# Refining a minibinder against a Shewanella acetyltransferase

The starting design is a 76-residue minibinder that lays its first two helices against an acetyltransferase from Shewanella.

Target sequence: MDISVVESFETTGLASSQDVRDALSSLLIDSVDSGASVGFVTPFSHADAMAYWDGVEADINSGMRKLILACDGDEILGCVQLSTTDKRNGLHRGEVEKLMVRTSARGKGIAKKLMLKLEGLALELDRTLIVLDTRKGDVASTLYINLGYSFAGEIPNFALSSSGEYEATVLFYKEL

Starting binder sequence: QSELEKKLEEMLENFEKNLKQLARYFTEEEVEKLFRQNLELFAEDNEDEGFDEDDYEIDIGEFLEANKDRISFKKQ

Backbone model:
Amino acid sequence: MDISVVESFETTGLASSQDVRDALSSLLIDSVDSGASVGFVTPFSHADAMAYWDGVEADINSGMRKLILACDGDEILGCVQLSTTDKRNGLHRGEVEKLMVRTSARGKGIAKKLMLKLEGLALELDRTLIVLDTRKGDVASTLYINLGYSFAGEIPNFALSSSGEYEATVLFYKEL
Amino acid sequence: QSELEKKLEEMLENFEKNLKQLARYFTEEEVEKLFRQNLELFAEDNEDEGFDEDDYEIDIGEFLEANKDRISFKKQ
């Protein structure tokens, strides 16, 4: 299994850029269908996933986002994104977004490896303050605590769930 | 052994530094659940290195009791 930074969808080591988008879309759909709080609610189609990844590609090309993949051959097992701002008062900060591991690949330390790679990349980019939020009650909180993140608090009613209820988010940060 | 013990101490320290803030938003039962999940994650990450939580006799109640004077849970 390899952990790598995506420079472009054309150079990921998969057979084609369409194969990358299909694999990423399969991962995102798997995550949404399993109930992950990644910004989408069901129903969530393949076309919805493809549109999302088109937006991510544009942000990668503009330099405001980095995508990290965990791959086993041509299969994408997980990913995470580092979002950055070009605002002059935020050049030291990065945000973790869309940490996902395929349901069939969970319990193998992949999320931790993705986060460690993200932290290394953030340091290379001089982004020494990492911030994130995750749904209250998600196992991701234990991962961030384990990785040395500091719990900063909760915002109630932050995100709409697929069941139609609002859910709290919890905030974490780490100084690298 | 020494490396694994250092990793375990680090995991416990990372959890301990968050206890006070977690207690403001979580019940004691919820924090106990987070601790169990944290230990399970540690065990998964160190399975290849021979970690077995039963070998270390980690007691969540003793861990929280040792920190009880530093934290105050909002719920009874």

Binder helix 1 follows the end of a target helix into the next strand. Its Asn14, Lys17, Asn18 and Gln21 hydrogen-bond to the target backbone from Asn146 to Ala152. Binder Phe15 rests on target Ile145, while binder Leu22, Tyr25 and Phe26 gather around target Phe151. Helix 2 covers target Thr142, and its Asp45 forms a salt bridge with target Lys112.

All structures and binding outcomes here come from computation rather than experiment. Each step mutates the best design so far, called the template, and is compared with it.

## Step 1: Asn14→Ala, Leu22→Trp, Gln37→Gly, Leu41→Met

These mutations seem to hurt predicted binding badly, and no reliable binding pose emerges. Alanine lacks the amide with which Asn14 can bond to target Asn146, tryptophan may crowd target Phe151, and glycine may loosen helix 2 beside target Thr142. The effects cannot be separated, and the template stays.

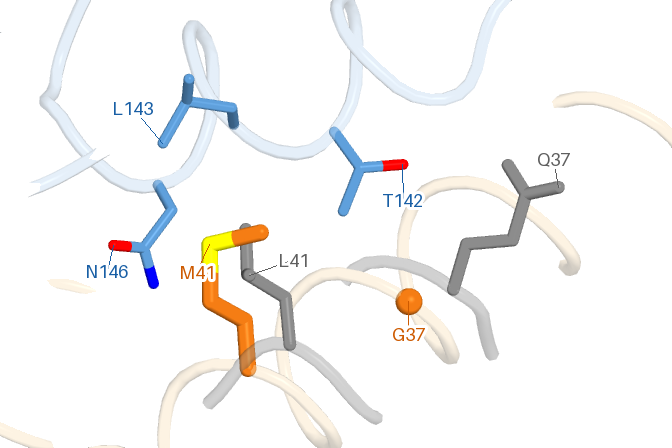
Leu41→Met and Gln37→Gly near target Thr142, Leu143 and Asn146, with old side chains gray, new ones orange and target residues blue. Throughout, dashed lines are the polar contacts of just the one model drawn; the description keeps to bonds found in a majority of the models.

## Step 2: Asn14→Glu, Phe15→Tyr

The modelled interaction with this variant suffers greatly, and its placement is uncertain. Glutamate cannot donate a hydrogen bond to the backbone carbonyl of target Asn146, and tyrosine brings a hydroxyl toward nonpolar target Ile145. Either could be costly, and neither is kept.

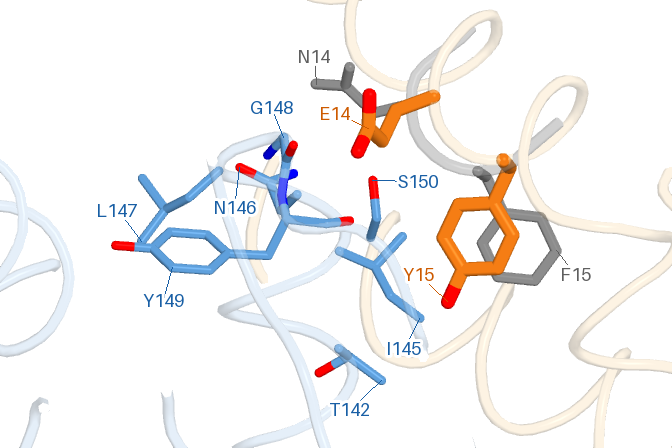
Asn14→Glu and Phe15→Tyr, overlaid on the template's pose, near target Ile145, Asn146 and Gly148.

## Step 3: Asn38→Ala, Asn67→Ile

Should these mutations be made, recognition of the target is expected to improve. Ala38 still touches target Thr142, and its backbone now hydrogen-bonds to target Asn146, although binder Leu41 loses contact with that residue. Small, helix-favoring alanine may seat helix 2 better. Position 67, in helix 3, has no lasting target contact, but could also contribute. The variant becomes the template.

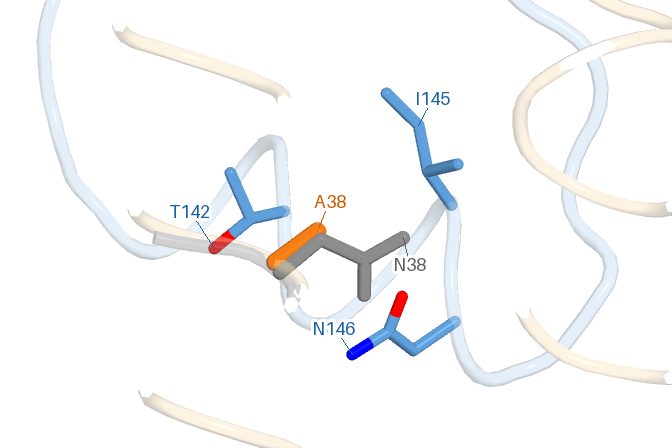
Asn38→Ala beside target Thr142, Ile145 and Asn146.

## Step 4: Gln21→Asn, Gln37→Leu, Ala66→Asp, Gln76→Asn

These binder mutations leave predicted binding about as it is. The shorter Asn21 bonds to the backbone of target Phe151 instead of Ala152, and Leu37 meets target Thr142 as glutamine does. Positions 66 and 76 stay off the interface. Small gains and losses of contact elsewhere may cancel, and the template is retained.

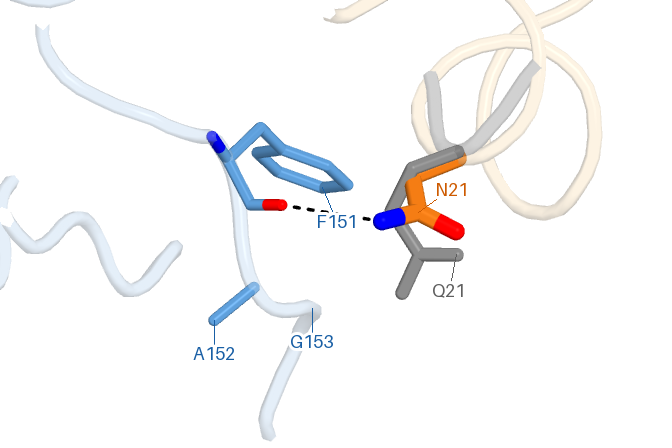
Gln21→Asn beside target Phe151, Ala152 and Gly153.

## Step 5: Gln21→Arg, Leu22→Arg, Glu44→Pro, Asp45→Leu

This combination seems to hurt severely in the prediction, which finds no dependable pose. The arginines bring charge to the nonpolar ring of target Phe151, proline may distort helix 2, and Leu45 cannot form the salt bridge with target Lys112. Any of these could account for the result, and all are discarded.

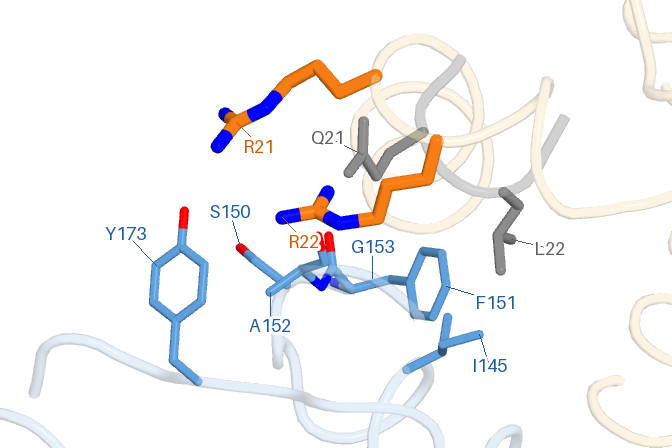
Leu22→Arg and Gln21→Arg, overlaid on the template's pose, near target Ile145, Phe151 and Ala152.

## Step 6: Asn18→Trp

The computed interaction suffers heavily from this single mutation, leaving no trustworthy complex. In the template, Asn18 hydrogen-bonds to the backbone of target Tyr149 and Phe151 and lies against Ser150. A compact amide can both donate and accept bonds along a strand edge, whereas a bulky indole probably cannot fit or reproduce that pairing. Asn18 stays.

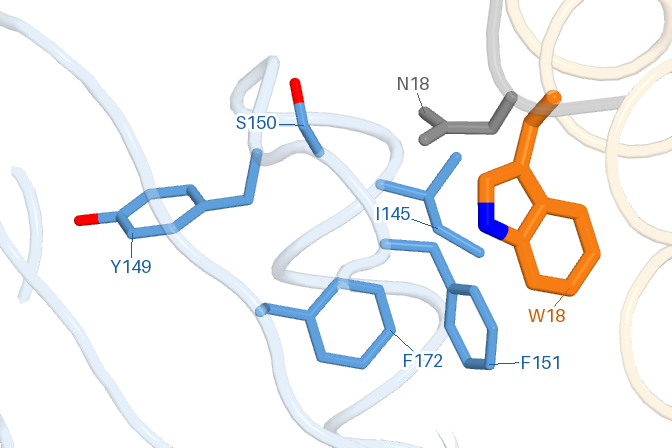
Asn18→Trp beside target Tyr149, Ser150 and Phe151.

## Step 7: Asn14→Phe, Phe15→Trp, Ala38→Tyr, Lys74→Tyr

With these mutations, recognition is predicted to deteriorate sharply, and the binder cannot be placed reliably. Replacing Lys74 removes a positive charge near target Lys136, but the larger rings at 14, 15 and 38 may overfill the space along the target helix. The template is unchanged.

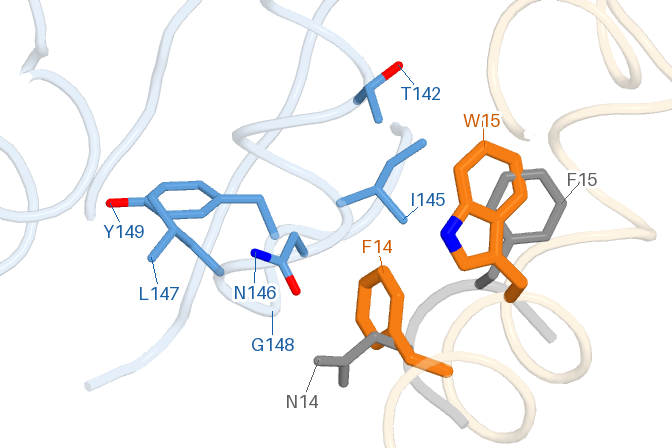
Asn14→Phe and Phe15→Trp near target Thr142, Ile145, Asn146 and Gly148.

## Step 8: Phe26→Tyr, Glu44→Lys, Glu53→Ile, Asp69→Arg

Together these mutations strengthen predicted binding. Loop residue Tyr26 preserves the contacts with target Lys136 and Phe151, and Lys44 settles against target Gly107, which glutamate only grazes. Binder Asn18 and Leu34 gain packing with target Phe151 and Ile145, respectively. Positions 53 and 69 remain outside the interface. Closer packing or a less negative binder may explain the gain, and all four mutations enter the template.

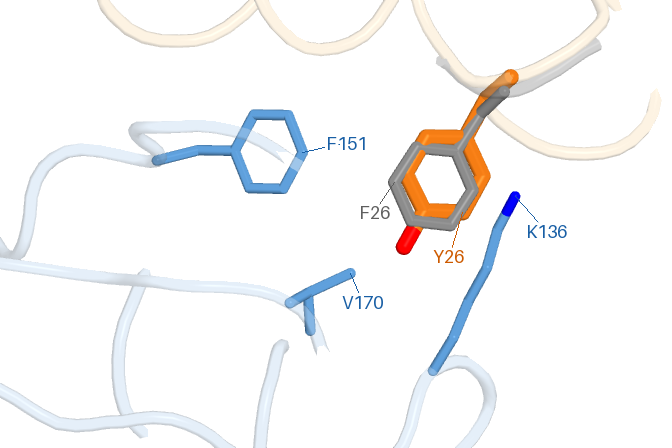
Phe26→Tyr beside target Lys136, Phe151 and Val170.

## Step 9: Asn14→Phe, Gln21→Phe

This pair seems to hurt modelled binding. Phe14 spreads over target Ile145 through Gly148, and Phe21 touches target Phe151, but the hydrogen bonds to the backbone of target Asn146 and Ala152 disappear. The added nonpolar surface apparently fails to compensate, so the template stands.

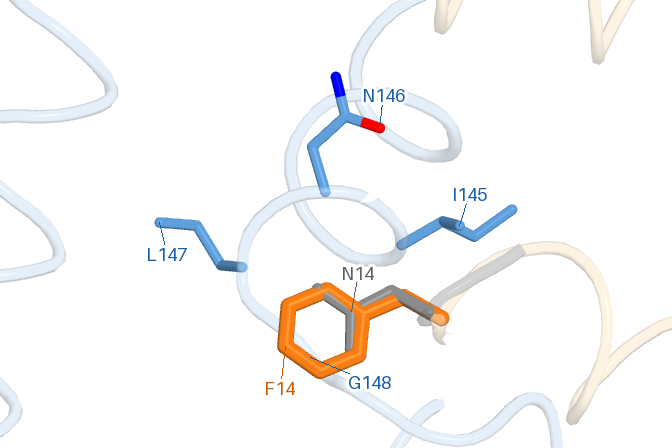
Asn14→Phe beside target Ile145, Asn146, Leu147 and Gly148.

## Step 10: Asn14→Val, Gln21→Trp

The predicted interaction suffers greatly, with no convincing pose to inspect. The same two amides are removed from helix 1. Valine's low helix propensity and tryptophan's bulk beside target Phe151 may add to the cost. Both mutations are dropped.

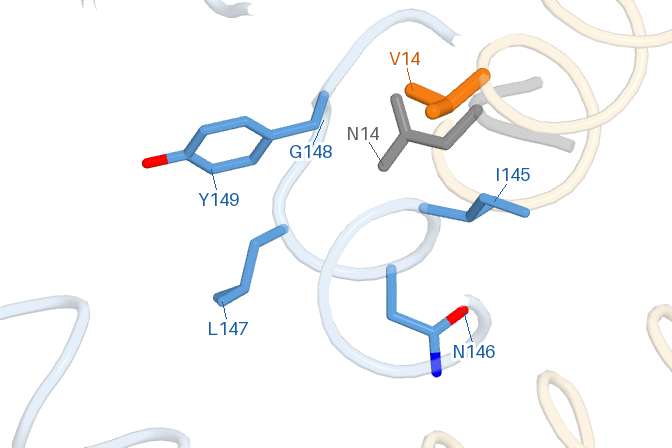
Asn14→Val near target Ile145, Asn146 and Gly148.

## Step 11: Met11→Phe

Should Met11→Phe be made, recognition is expected to continue essentially unaltered. From helix 1, the ring leans on target Asn146, which methionine scarcely reaches. Extra contact with this polar residue appears to be worth little, and the template keeps Met11.

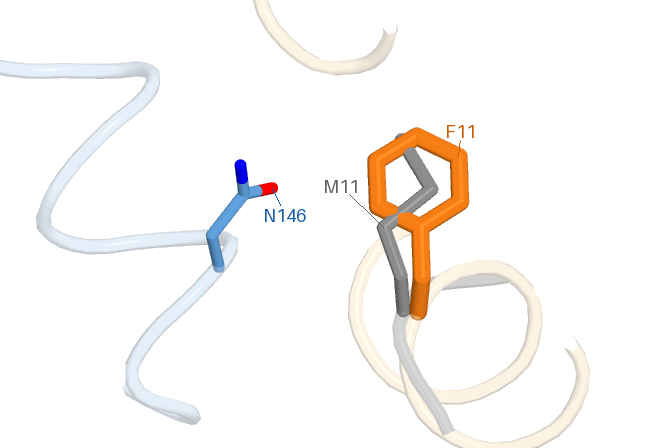
Met11→Phe beside target Asn146.

## Step 12: Asn14→Arg, Gln21→Val

These mutations leave computed binding much the same. Arg14, also a hydrogen-bond donor, preserves the bond to the backbone of target Asn146 and the contact with Gly148. Val21 stays on target Phe151 but lets go of Ala152, suggesting that this bond is dispensable here. The template does not change.

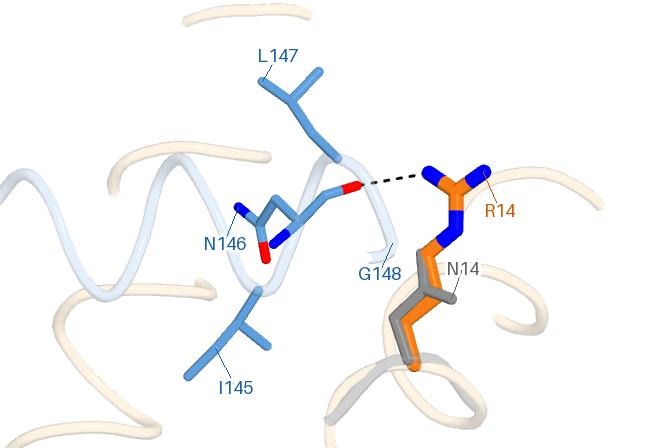
Asn14→Arg near target Ile145, Asn146 and Gly148.

## Step 13: Ile71→Tyr

The Ile71→Tyr change seems to help predicted binding. Neither side chain at this loop position makes sustained contact with the target, so the contacts do not explain the gain. An effect on the binder's own fold is possible. Tyr71 joins the template.

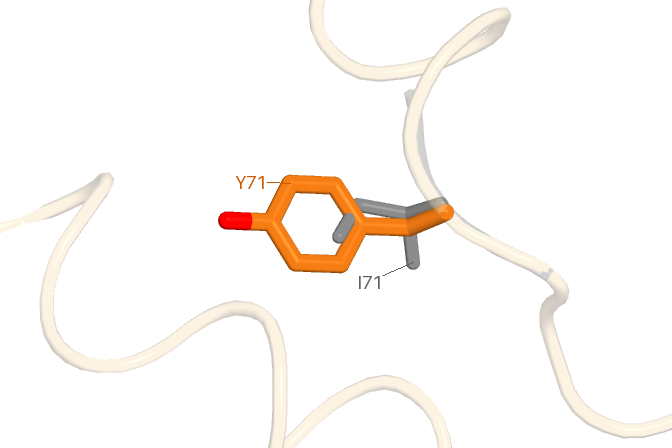
Ile71→Tyr, with no target residue near enough to be drawn.

## Step 14: Phe15→Ile, Leu34→Ile

The modelled interaction with this variant suffers. Ile15 only brushes target Ile145, and Ile34 largely withdraws from target Thr142 and Ile145. Nearby contacts rearrange: binder Gln37 gains a hydrogen bond to target Thr142, while binder Ala38 loses touch with it. Both replacements are hydrophobic, so shape and reach probably matter. Neither is adopted.

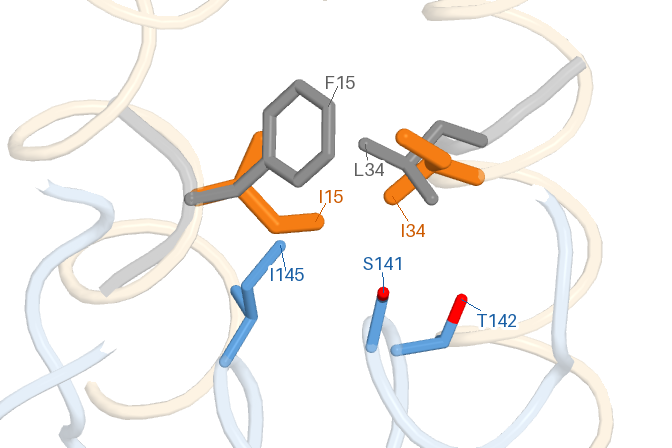
Leu34→Ile and Phe15→Ile near target Ser141, Thr142 and Ile145.

## Step 15: Lys17→Pro, Gln21→Ser, Leu34→Arg, Ala38→Asp

If these mutations are made, recognition is predicted to deteriorate drastically, and no credible pose remains. Proline may disrupt helix 1 where Lys17 bonds to target Gly148, while Arg34 and Asp38 put charges where nonpolar side chains meet target Thr142 and Ile145. The template is kept.

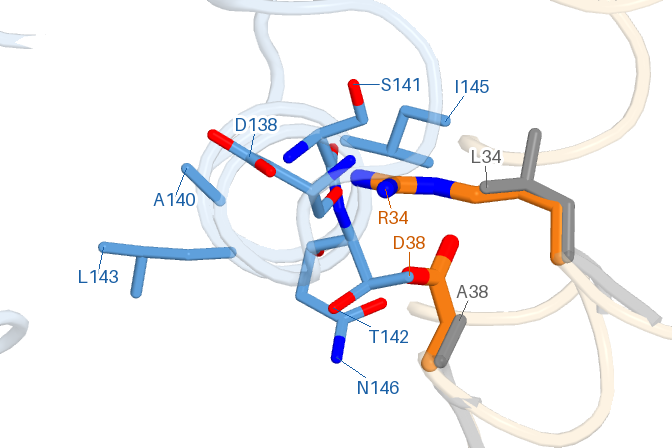
Leu34→Arg and Ala38→Asp, overlaid on the template's pose, near target Thr142, Ile145 and Asn146.

## Step 16: Phe15→His

Phe15→His in the binder weakens predicted binding. Histidine still contacts target Ile145, and binder Asn14 now touches it too. The smaller, more polar ring is probably a poorer partner for an aliphatic side chain, even though contact persists. Phe15 stays.

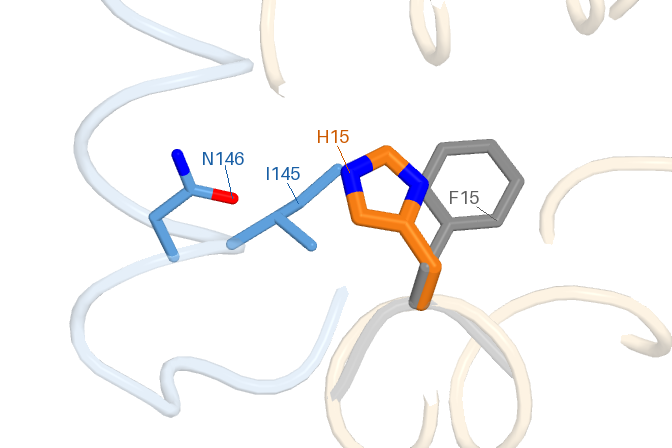
Phe15→His beside target Ile145 and Asn146.

## Step 17: Lys17→Met, Gln21→Gly, Tyr26→Gly, Leu41→Met

These changes seem to hurt computed binding greatly. Met17 loses the bond to target Gly148, Gly21 gives up target Ala152 and hardly reaches Phe151, and Gly26 no longer engages target Lys136 or Phe151. Met41 retains the contacts with target Thr142 and Leu143, making the other three the likelier causes. None is carried forward.

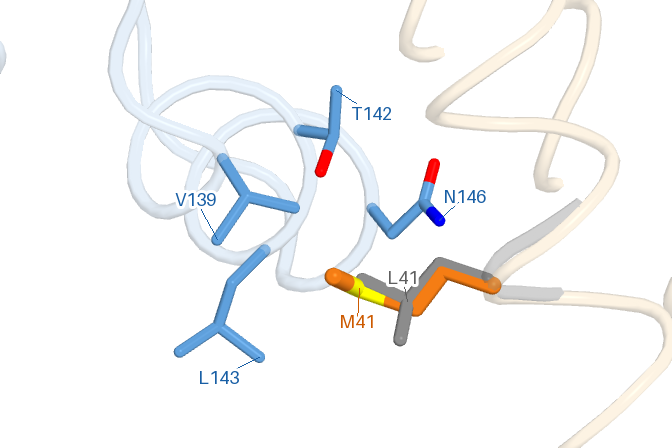
Leu41→Met near target Val139, Thr142, Leu143 and Asn146.

## The resulting design

The best design is the template from step 13, carrying Phe26→Tyr, Asn38→Ala, Glu44→Lys, Glu53→Ile, Asn67→Ile, Asp69→Arg and Ile71→Tyr. It is predicted to bind far better than the starting design, and its interface is modelled with confidence.

Final binder sequence: QSELEKKLEEMLENFEKNLKQLARYYTEEEVEKLFRQALELFAKDNEDEGFDIDDYEIDIGEFLEAIKRRYSFKKQ

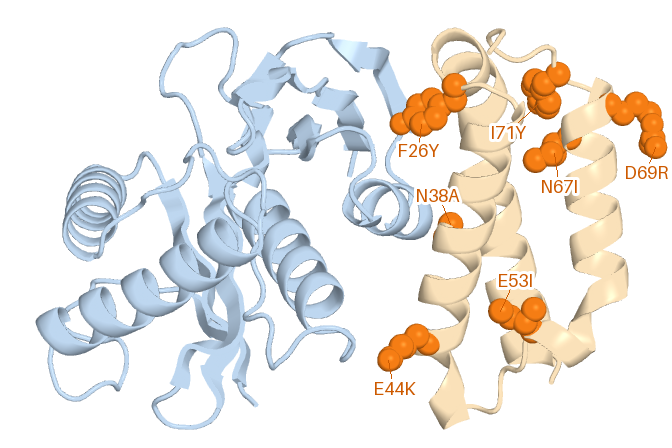
The final complex, with the target pale blue, the binder pale orange and side chains that differ from the start shown as orange spheres.

## What this target wants from a binder

The predictions favor a first helix that hydrogen-bonds to the target's exposed backbone. The clearest case is binder Asn18, whose compact amide is strongly preferred to tryptophan. Position 14 appears to suit a donor such as asparagine or arginine, and Lys17 supplies a neighboring bond. Position 21 accepts asparagine or valine in the combinations tried.

Around these bonds, the models favor well-fitted nonpolar side chains: binder Phe15 and Leu34 against target Ile145, a small Ala38 and Leu41 against target Thr142, and binder Leu22, Tyr25 and an aromatic residue at 26 around target Phe151. Binder Lys44 and Asp45 extend the interface to target Gly107 and Lys112, though neither is tested alone. Positions off the interface, such as 71, can also matter.

The predictions disfavor bulk at 18 and a smaller, polar ring at 15. Grouped mutations suggest also avoiding hydrophobic replacements at both 14 and 21, charges in the nonpolar patches, and proline or glycine at contacting positions.